Reading a designed binder of orotate phosphoribosyltransferase, one mutation at a time

The target is orotate phosphoribosyltransferase from the Terrabacteria group, possibly one domain of it, an enzyme that helps make pyrimidine nucleotides. Every structure and every outcome described here is computed, and none has been measured in an experiment.

Target sequence: MEGRSIKIHSSLNHKINLKVIPGHFATNSSHINLYIDLTTTKTRLNEAAEAARVMATQYVSNALIDTIVCLDNCEVIGAFLAQELTNAGICSMNTHQTMYIISPEFNTNGQMIFRDCNQGAVFNKRILLLVASATTGNTIKRSLECIRYYGGIVNGISAIFSAVDQVEGIKVNAIFKEADLPNYKSYSINECPLCRSGHRLEAIVNGYGYMRLN

The binder is a small helical protein of 69 residues, and this is the design everything starts from.

Starting binder sequence: MKAEEVIEEVERLMKPFNENQKEVTNLLISALKAQEEWSEKEVEKMIRFTFSEGAYKKLYKLFMKELRK

In its modelled pose, the starting design lays helix 2, helix 3 and the loop after helix 3 against the target. On helix 2, the binder's Glu23 forms a salt bridge with the target's Arg142, Asn26 rests on Ile189, Leu27 sits among Ala26, Thr27, Asn28 and Ile204, and Ser30 hydrogen-bonds to His31. On helix 3, Phe49 lies against Ile204, Val205, Asn206, Gly209, Tyr210 and Met211, with Met46 and Lys45 also touching Met211. Ser52 and Glu53 meet the target loop around Asn206 to Tyr208, and Ala55 sits by Phe106 and Asn107. Near the start of helix 2, the side chains of Asn18 and Gln21 hydrogen-bond to the backbone of Asn109 and Thr108. Each design below changes one or two residues of the current best, called the parent.

The first design carries Asn18His, in the loop before helix 2. Predicted binding is improved, and this design becomes the parent. The contacts do not account for the gain: the asparagine's hydrogen bond to the backbone of the target's Asn109 disappears, and the histidine makes no lasting contact of its own. Elsewhere, the binder's Lys58 now reaches the target's Asn107, while Gln21 loses its hydrogen bond to the Thr108 backbone.

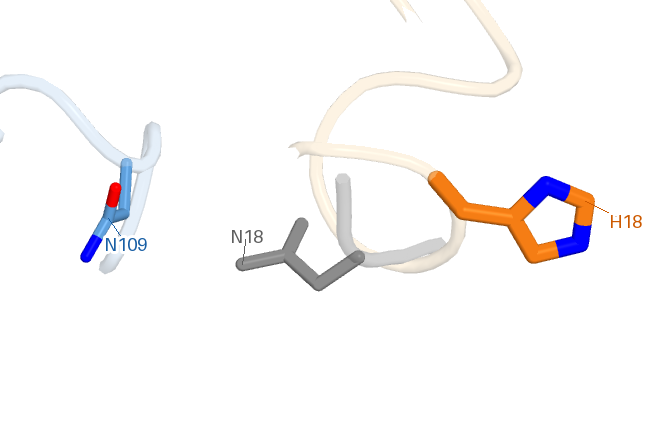
Close-up of Asn18His near the target's Asn109, with the old side chain in gray, the new one in orange and the target in blue. Here and below, any dashes link polar atoms that lie close in one sampled model; the text counts only contacts that most of the models share.

The next design combines Phe49Thr + Leu59Ser, on helices 3 and 4. It is predicted to impair binding severely, so the parent stays. Phe49 fills a patch formed by the target's Ile204, Val205, Asn206, Gly209, Tyr210 and Met211, whereas Leu59 only grazes Thr108. The model cannot place either new side chain with confidence. Threonine is smaller and more polar than phenylalanine, which probably suits this patch poorly, but the two mutations are not separated here.

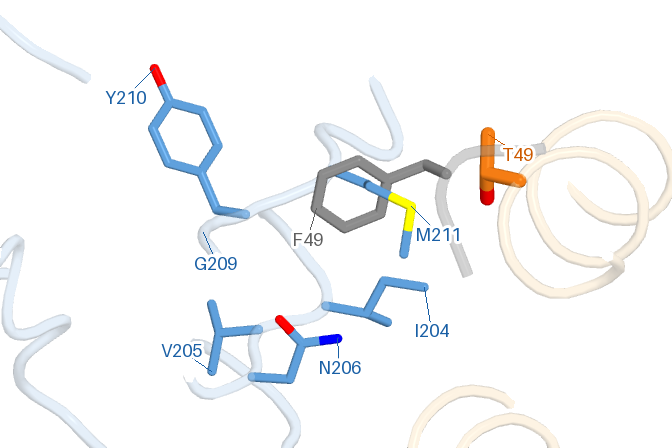
Close-up of Phe49Thr, with the target's Ile204, Val205, Asn206, Gly209, Tyr210 and Met211.

Asn26Leu + Tyr56Ser changes helix 2 and the loop before helix 4. Predicted binding is strongly reduced, and the parent is kept. Asn26 rests on the target's Ile189, but Leu26 only brushes Ile189 and Asn28. Tyr56 has a marginal contact with Asn28, and Ser56 has none that lasts. Leucine cannot hydrogen-bond through its side chain, a possible handicap beside the polar Asn28, though the pair leaves the blame undivided.

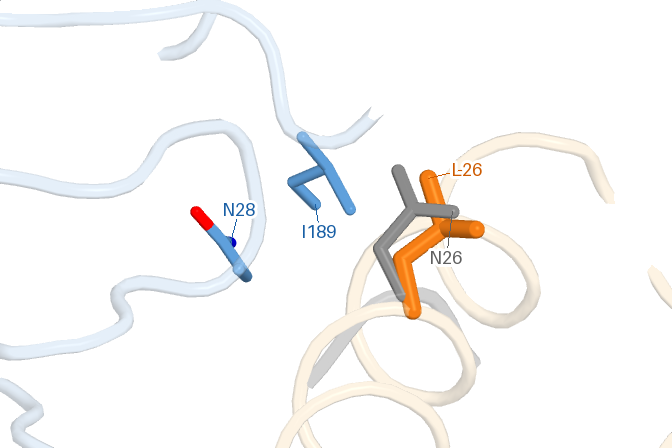
Close-up of Asn26Leu, with the target's Asn28 and Ile189.

Asn26Gln tests the same helix 2 position alone. The mutation is computed to be highly unfavorable, and the parent remains in place. Gln26 still sits against the target's Ile189, yet Ser30 loses its hydrogen bond to His31 and Lys58 its contact with Asn107. Glutamine has the same amide group on a longer side chain, so the extra length may be what disturbs the fit.

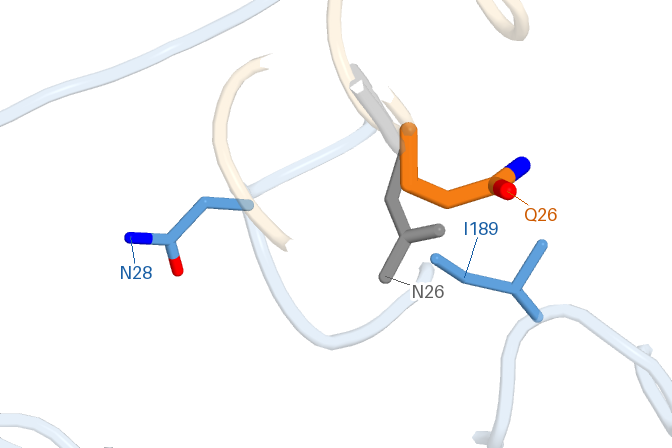
Close-up of Asn26Gln, with the target's Asn28 and Ile189.

Gly54Pro + Ala55Gly rewrites two neighboring residues in the loop after helix 3. The pair is expected to enhance affinity by a large margin, and both mutations enter the parent. Gly54 hardly meets the target, while Pro54 lies against Tyr208. Ala55 touches Phe106, whereas Gly55 hydrogen-bonds backbone to backbone with Gly110. Some contacts of Leu27 and Met46 are lost. Proline is rigid and glycine is small and flexible, so the loop may now be better shaped for the target, but the two effects cannot be told apart.

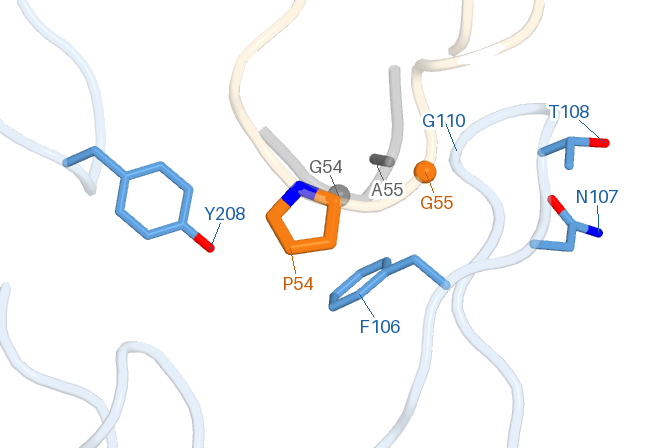
Close-up of Gly54Pro + Ala55Gly, the old binder laid onto the new pose, with the target's Phe106, Asn107, Thr108, Gly110 and Tyr208.

Val24Ser + Ser52Leu touches helix 2 and the end of helix 3. This design is expected to hurt binding badly, and the parent does not change. In the parent, Ser52 hydrogen-bonds to the target's Asn206; Leu52 cannot do so through its side chain and finds no stable contact instead. Val24 is at the edge of the interface, barely meeting Asn28, and Ser24 loses even that. The lost hydrogen bond is a plausible cause, but not an isolated one.

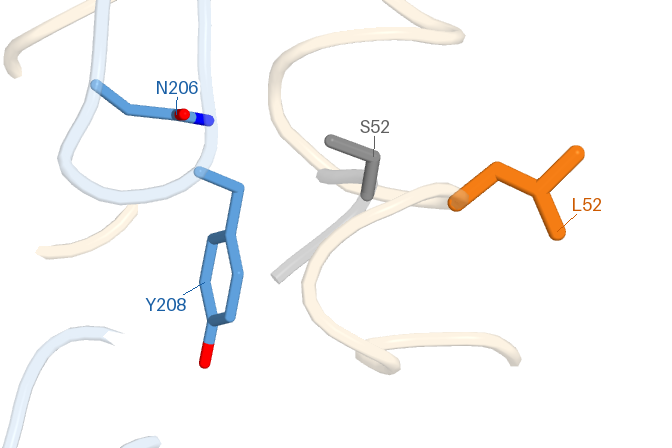
Close-up of Ser52Leu, with the target's Asn206 and Tyr208.

Phe49Asp places an acid in the middle of helix 3's contact surface. Predicted binding is sharply reduced, leaving the parent as it was. Phe49 covers the target patch from Ile204 to Met211, and its backbone also hydrogen-bonds to Asn206. No reliable position is predicted for Asp49. A charged side chain is likely to be costly against the nonpolar parts of this patch.

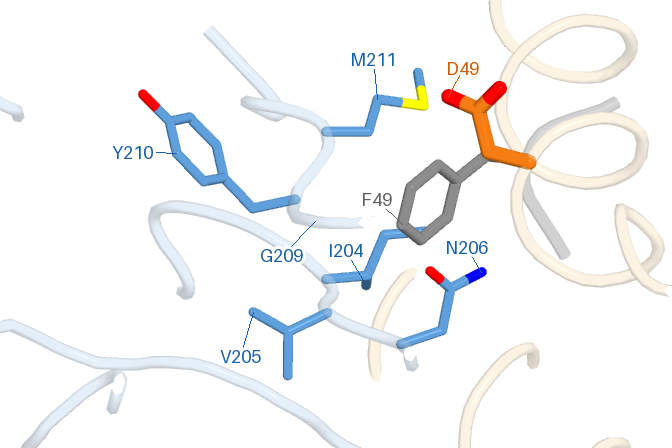
Close-up of Phe49Asp, the variant laid onto the earlier design's pose, with the target's Ile204, Val205, Asn206, Gly209, Tyr210 and Met211.

Phe49Tyr keeps the aromatic ring and adds a hydroxyl group. Even so, it is predicted to impair binding greatly, and the parent stands. The model again gives no trustworthy placement for the new side chain, so its contacts cannot be compared with those of Phe49. The added polar group may simply have no good place in this patch.

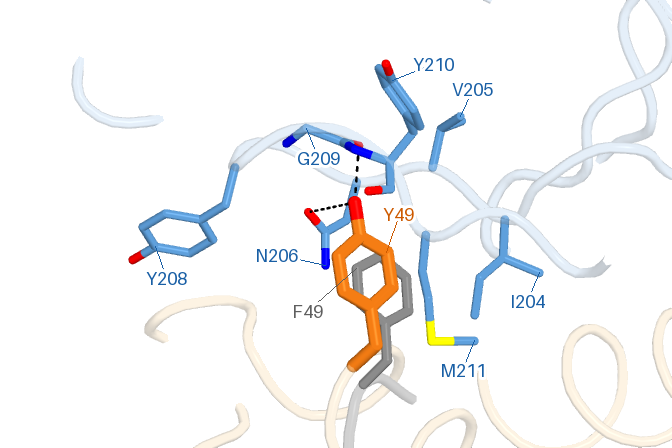
Close-up of Phe49Tyr, with the target's Ile204, Val205, Asn206, Tyr208, Gly209, Tyr210 and Met211.

Val24Tyr puts a large aromatic residue on helix 2. The mutation is computed to be strongly unfavorable, so valine is retained. Val24 only skims the target's Asn28, and Tyr24 makes no durable contact, even though Leu27 nearby gains Ala26 and Ile204. Tyrosine is much bulkier than valine, and that bulk may be hard to accommodate here.

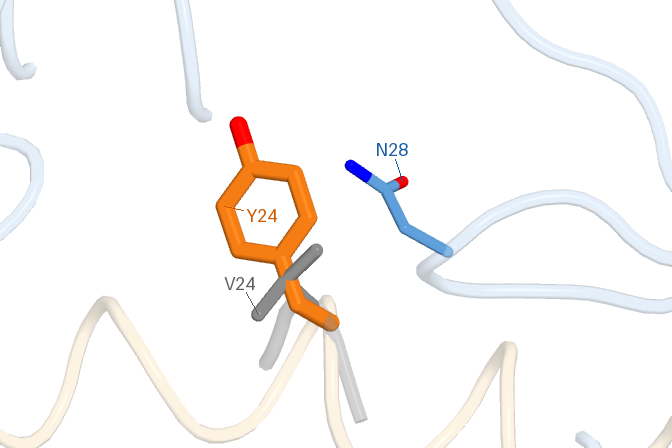
Close-up of Val24Tyr, with the target's Asn28.

Gly55Phe swaps the smallest residue for a large aromatic one in the loop after helix 3. Predicted binding is reduced, clearly though not drastically, and Gly55 is kept. Phe55 does lie against the target's Phe106 and Gly110, but the backbone hydrogen bond between Gly55 and Gly110 is gone, and Asn26 loses its contact with Asn28. The added surface contact seems not to repay what the bulk disturbs.

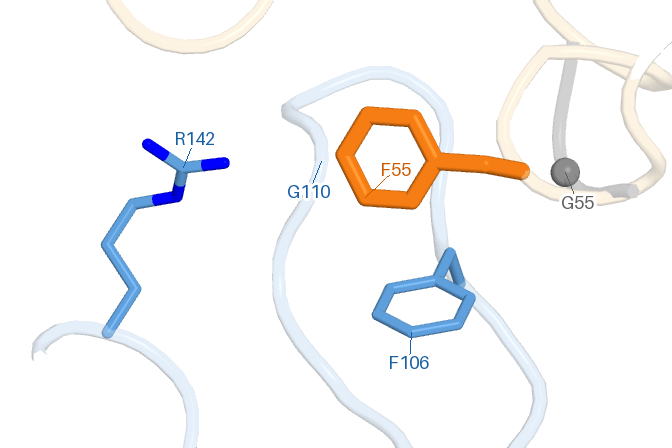
Close-up of Gly55Phe, the old binder laid onto the new pose, with the target's Phe106, Gly110 and Arg142.

Phe49Leu keeps the helix 3 side chain nonpolar but removes the ring. It is expected to reduce affinity by a wide margin, and the parent keeps its phenylalanine. Leu49 has no dependable predicted position on the patch that Phe49 covers. Leucine is greasy but smaller and not aromatic, which suggests that being nonpolar is not enough here.

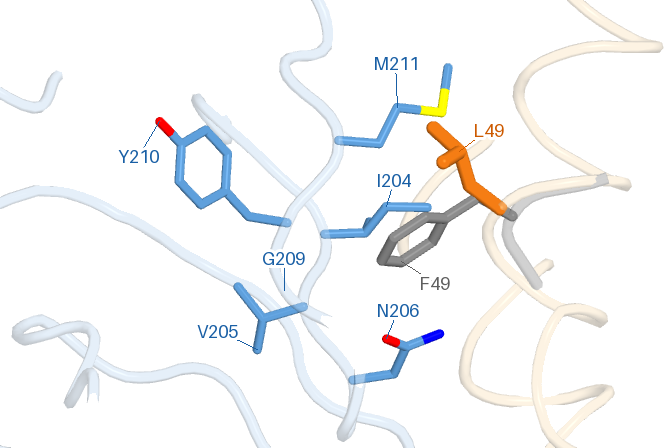
Close-up of Phe49Leu, the variant laid onto the earlier design's pose, with the target's Ile204, Val205, Asn206, Gly209, Tyr210 and Met211.

Glu53Thr shortens a side chain just after helix 3 and removes its charge. Binding is predicted to suffer heavily, and the parent is unchanged. The side chain of Glu53 hydrogen-bonds to the backbone of the target's Gly207 and rests on Asn206 and Tyr208. Thr53 loses that hydrogen bond and only grazes the other two residues, probably because it is too short. New contacts by Leu27 and Met46 do not make up for it.

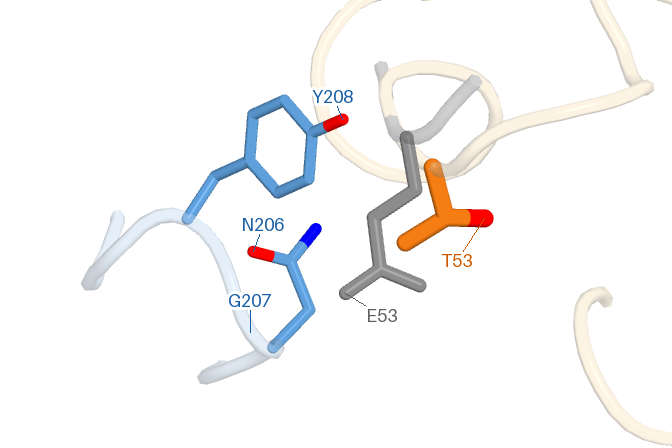
Close-up of Glu53Thr, with the target's Asn206, Gly207 and Tyr208.

Glu9Leu lies on helix 1, away from the target. The mutation is expected to help, and it joins the parent. Neither Glu9 nor Leu9 has a steady contact with the target. The one change seen at the interface is that the binder's Leu27 again meets Ile204, which does not by itself explain the gain.

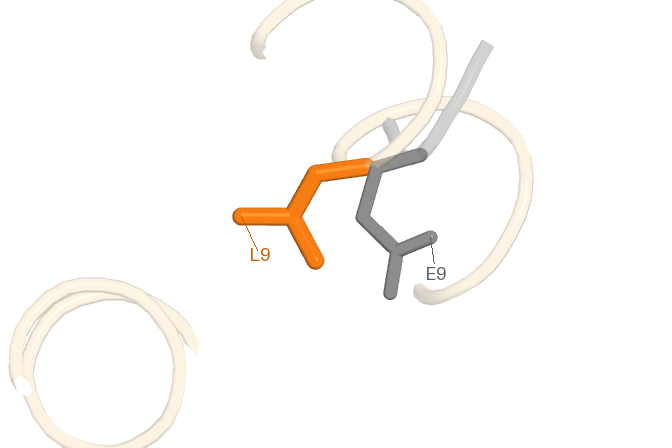
Close-up of Glu9Leu, where no target residue is close enough to be drawn.

Met46Tyr + Ser52Met alters two helix 3 positions. Predicted binding falls steeply, and neither mutation is kept. Met46 sits on the target's Met211, and Ser52 hydrogen-bonds to Asn206. Neither replacement can be placed confidently. Methionine at 52 cannot supply serine's hydroxyl, a likely loss, but the share due to Tyr46 is unknown.

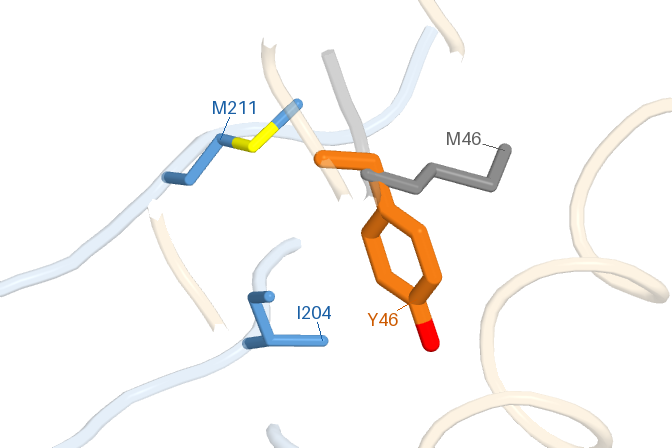
Close-up of Met46Tyr, with the target's Ile204 and Met211.

Phe49Asn + Pro54Met pairs a helix 3 change with one in the following loop. The combination is computed to be very unfavorable, so the parent holds. Phe49 covers its broad patch and Pro54 sits on the target's Phe106, while neither Asn49 nor Met54 has a confident position. Asparagine is smaller and polar, a probable mismatch for the patch, though Met54 may contribute as well.

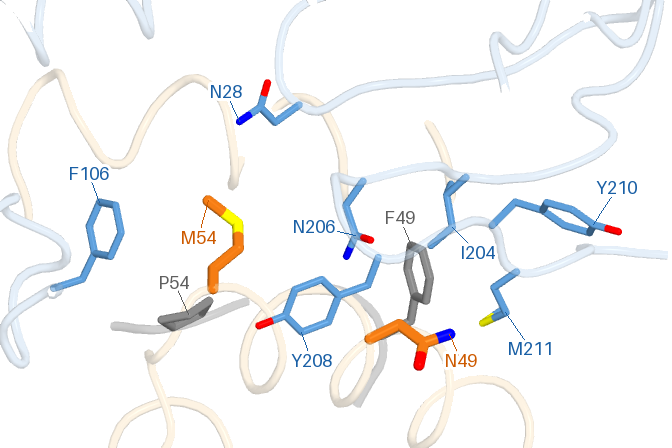
Close-up of Phe49Asn + Pro54Met, the variant laid onto the earlier design's pose, with the target's Asn28, Phe106, Ile204, Asn206, Tyr208, Tyr210 and Met211.

Ser30Gln + Pro54Trp enlarges one residue on helix 2 and one in the loop. Predicted binding is much reduced, and the parent is retained. Gln30 keeps the hydrogen bond to the target's His31, adds one to the backbone of Thr27 and touches Ile189; Trp54 still lies on Phe106. Against these, Asn26 loses Ile189, Ala31 loses Leu213 and Ser52 loses its hydrogen bond to Asn206. Two bulkier side chains may shift the binder slightly, but the contacts do not settle which matters.

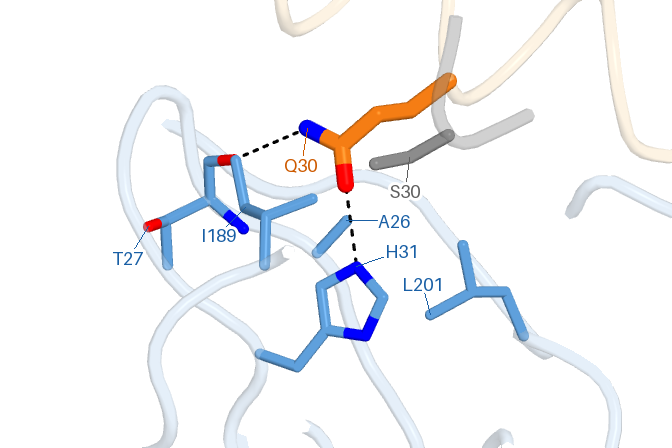
Close-up of Ser30Gln, with the target's Ala26, Thr27, His31, Ile189 and Leu201.

Pro54Tyr tests a large aromatic residue in the loop by itself. It is predicted to weaken binding substantially, and Pro54 stays. Tyr54 still rests on the target's Phe106, but Ser52 loses its hydrogen bond to Asn206 and Asn26 its contacts with Asn28. Glu53 also comes close to the target's Asp72, and two negative charges repel. Tyrosine's size, or the loss of proline's rigidity, may be what upsets the surroundings.

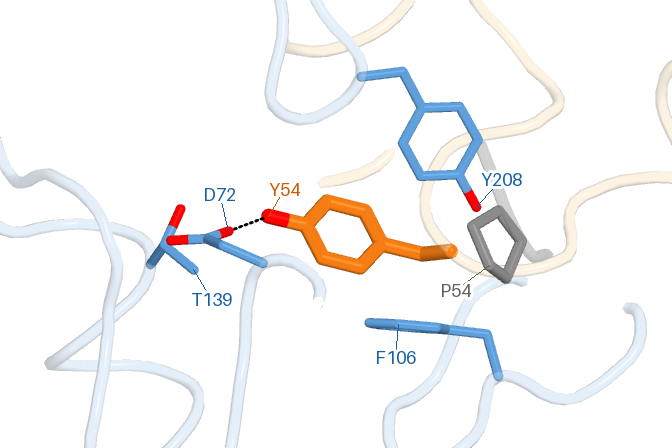
Close-up of Pro54Tyr, with the target's Asp72, Phe106, Thr139 and Tyr208.

The best design overall is therefore the parent carrying Glu9Leu + Asn18His + Gly54Pro + Ala55Gly, and its predicted binding is far better than that of the starting design.

Best binder sequence: MKAEEVIELVERLMKPFHENQKEVTNLLISALKAQEEWSEKEVEKMIRFTFSEPGYKKLYKLFMKELRK

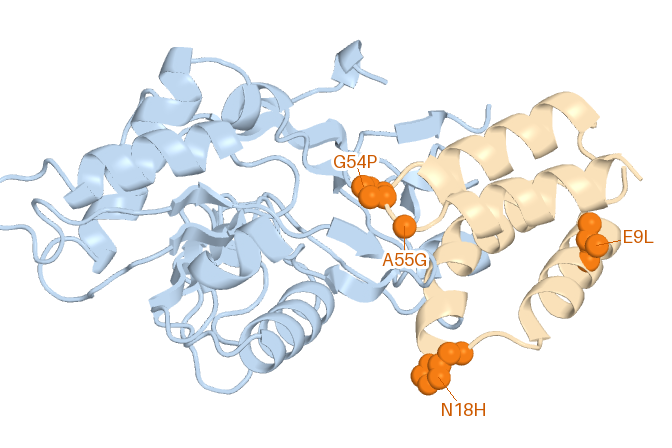
The whole complex, with the target in pale blue, the binder in pale orange and the side chains that differ from the start as orange spheres.

What does this target want from a binder? The predictions favor, above all, phenylalanine at position 49, facing the target's Ile204 to Met211. Tyrosine, leucine and aspartate each fail there alone, and threonine and asparagine fail in pairs, so the site appears to want a side chain that is both aromatic and free of polar groups.

Around it, small and polar residues have defined jobs. Glu53 should stay long and acidic enough to reach the backbone of Gly207. Serine at 52 is favored for its hydrogen bond to Asn206, although leucine and methionine were tried there only alongside other mutations. Asparagine at 26 suits the ground between Asn28 and Ile189: glutamine alone is unfavorable, and leucine is too, in a pair.

In the loop, the predictions favor proline at 54 with glycine at 55, adopted together. Tyrosine at 54 and phenylalanine at 55 each do worse alone, so large aromatic residues are best avoided there, even when they touch the target. The same caution applies to tyrosine at 24.

Histidine at 18 and leucine at 9 are also favored, for reasons the contacts do not show. The salt bridge from Glu23 to Arg142 and the contacts of Leu27 and Ala31 with Ile204 are present in the best model, but no mutation tested those positions, so keeping them is a sensible default and not a demonstrated need. The broader lesson is that a new contact does not guarantee a better design: several mutations here gain contacts and are still predicted to bind less well.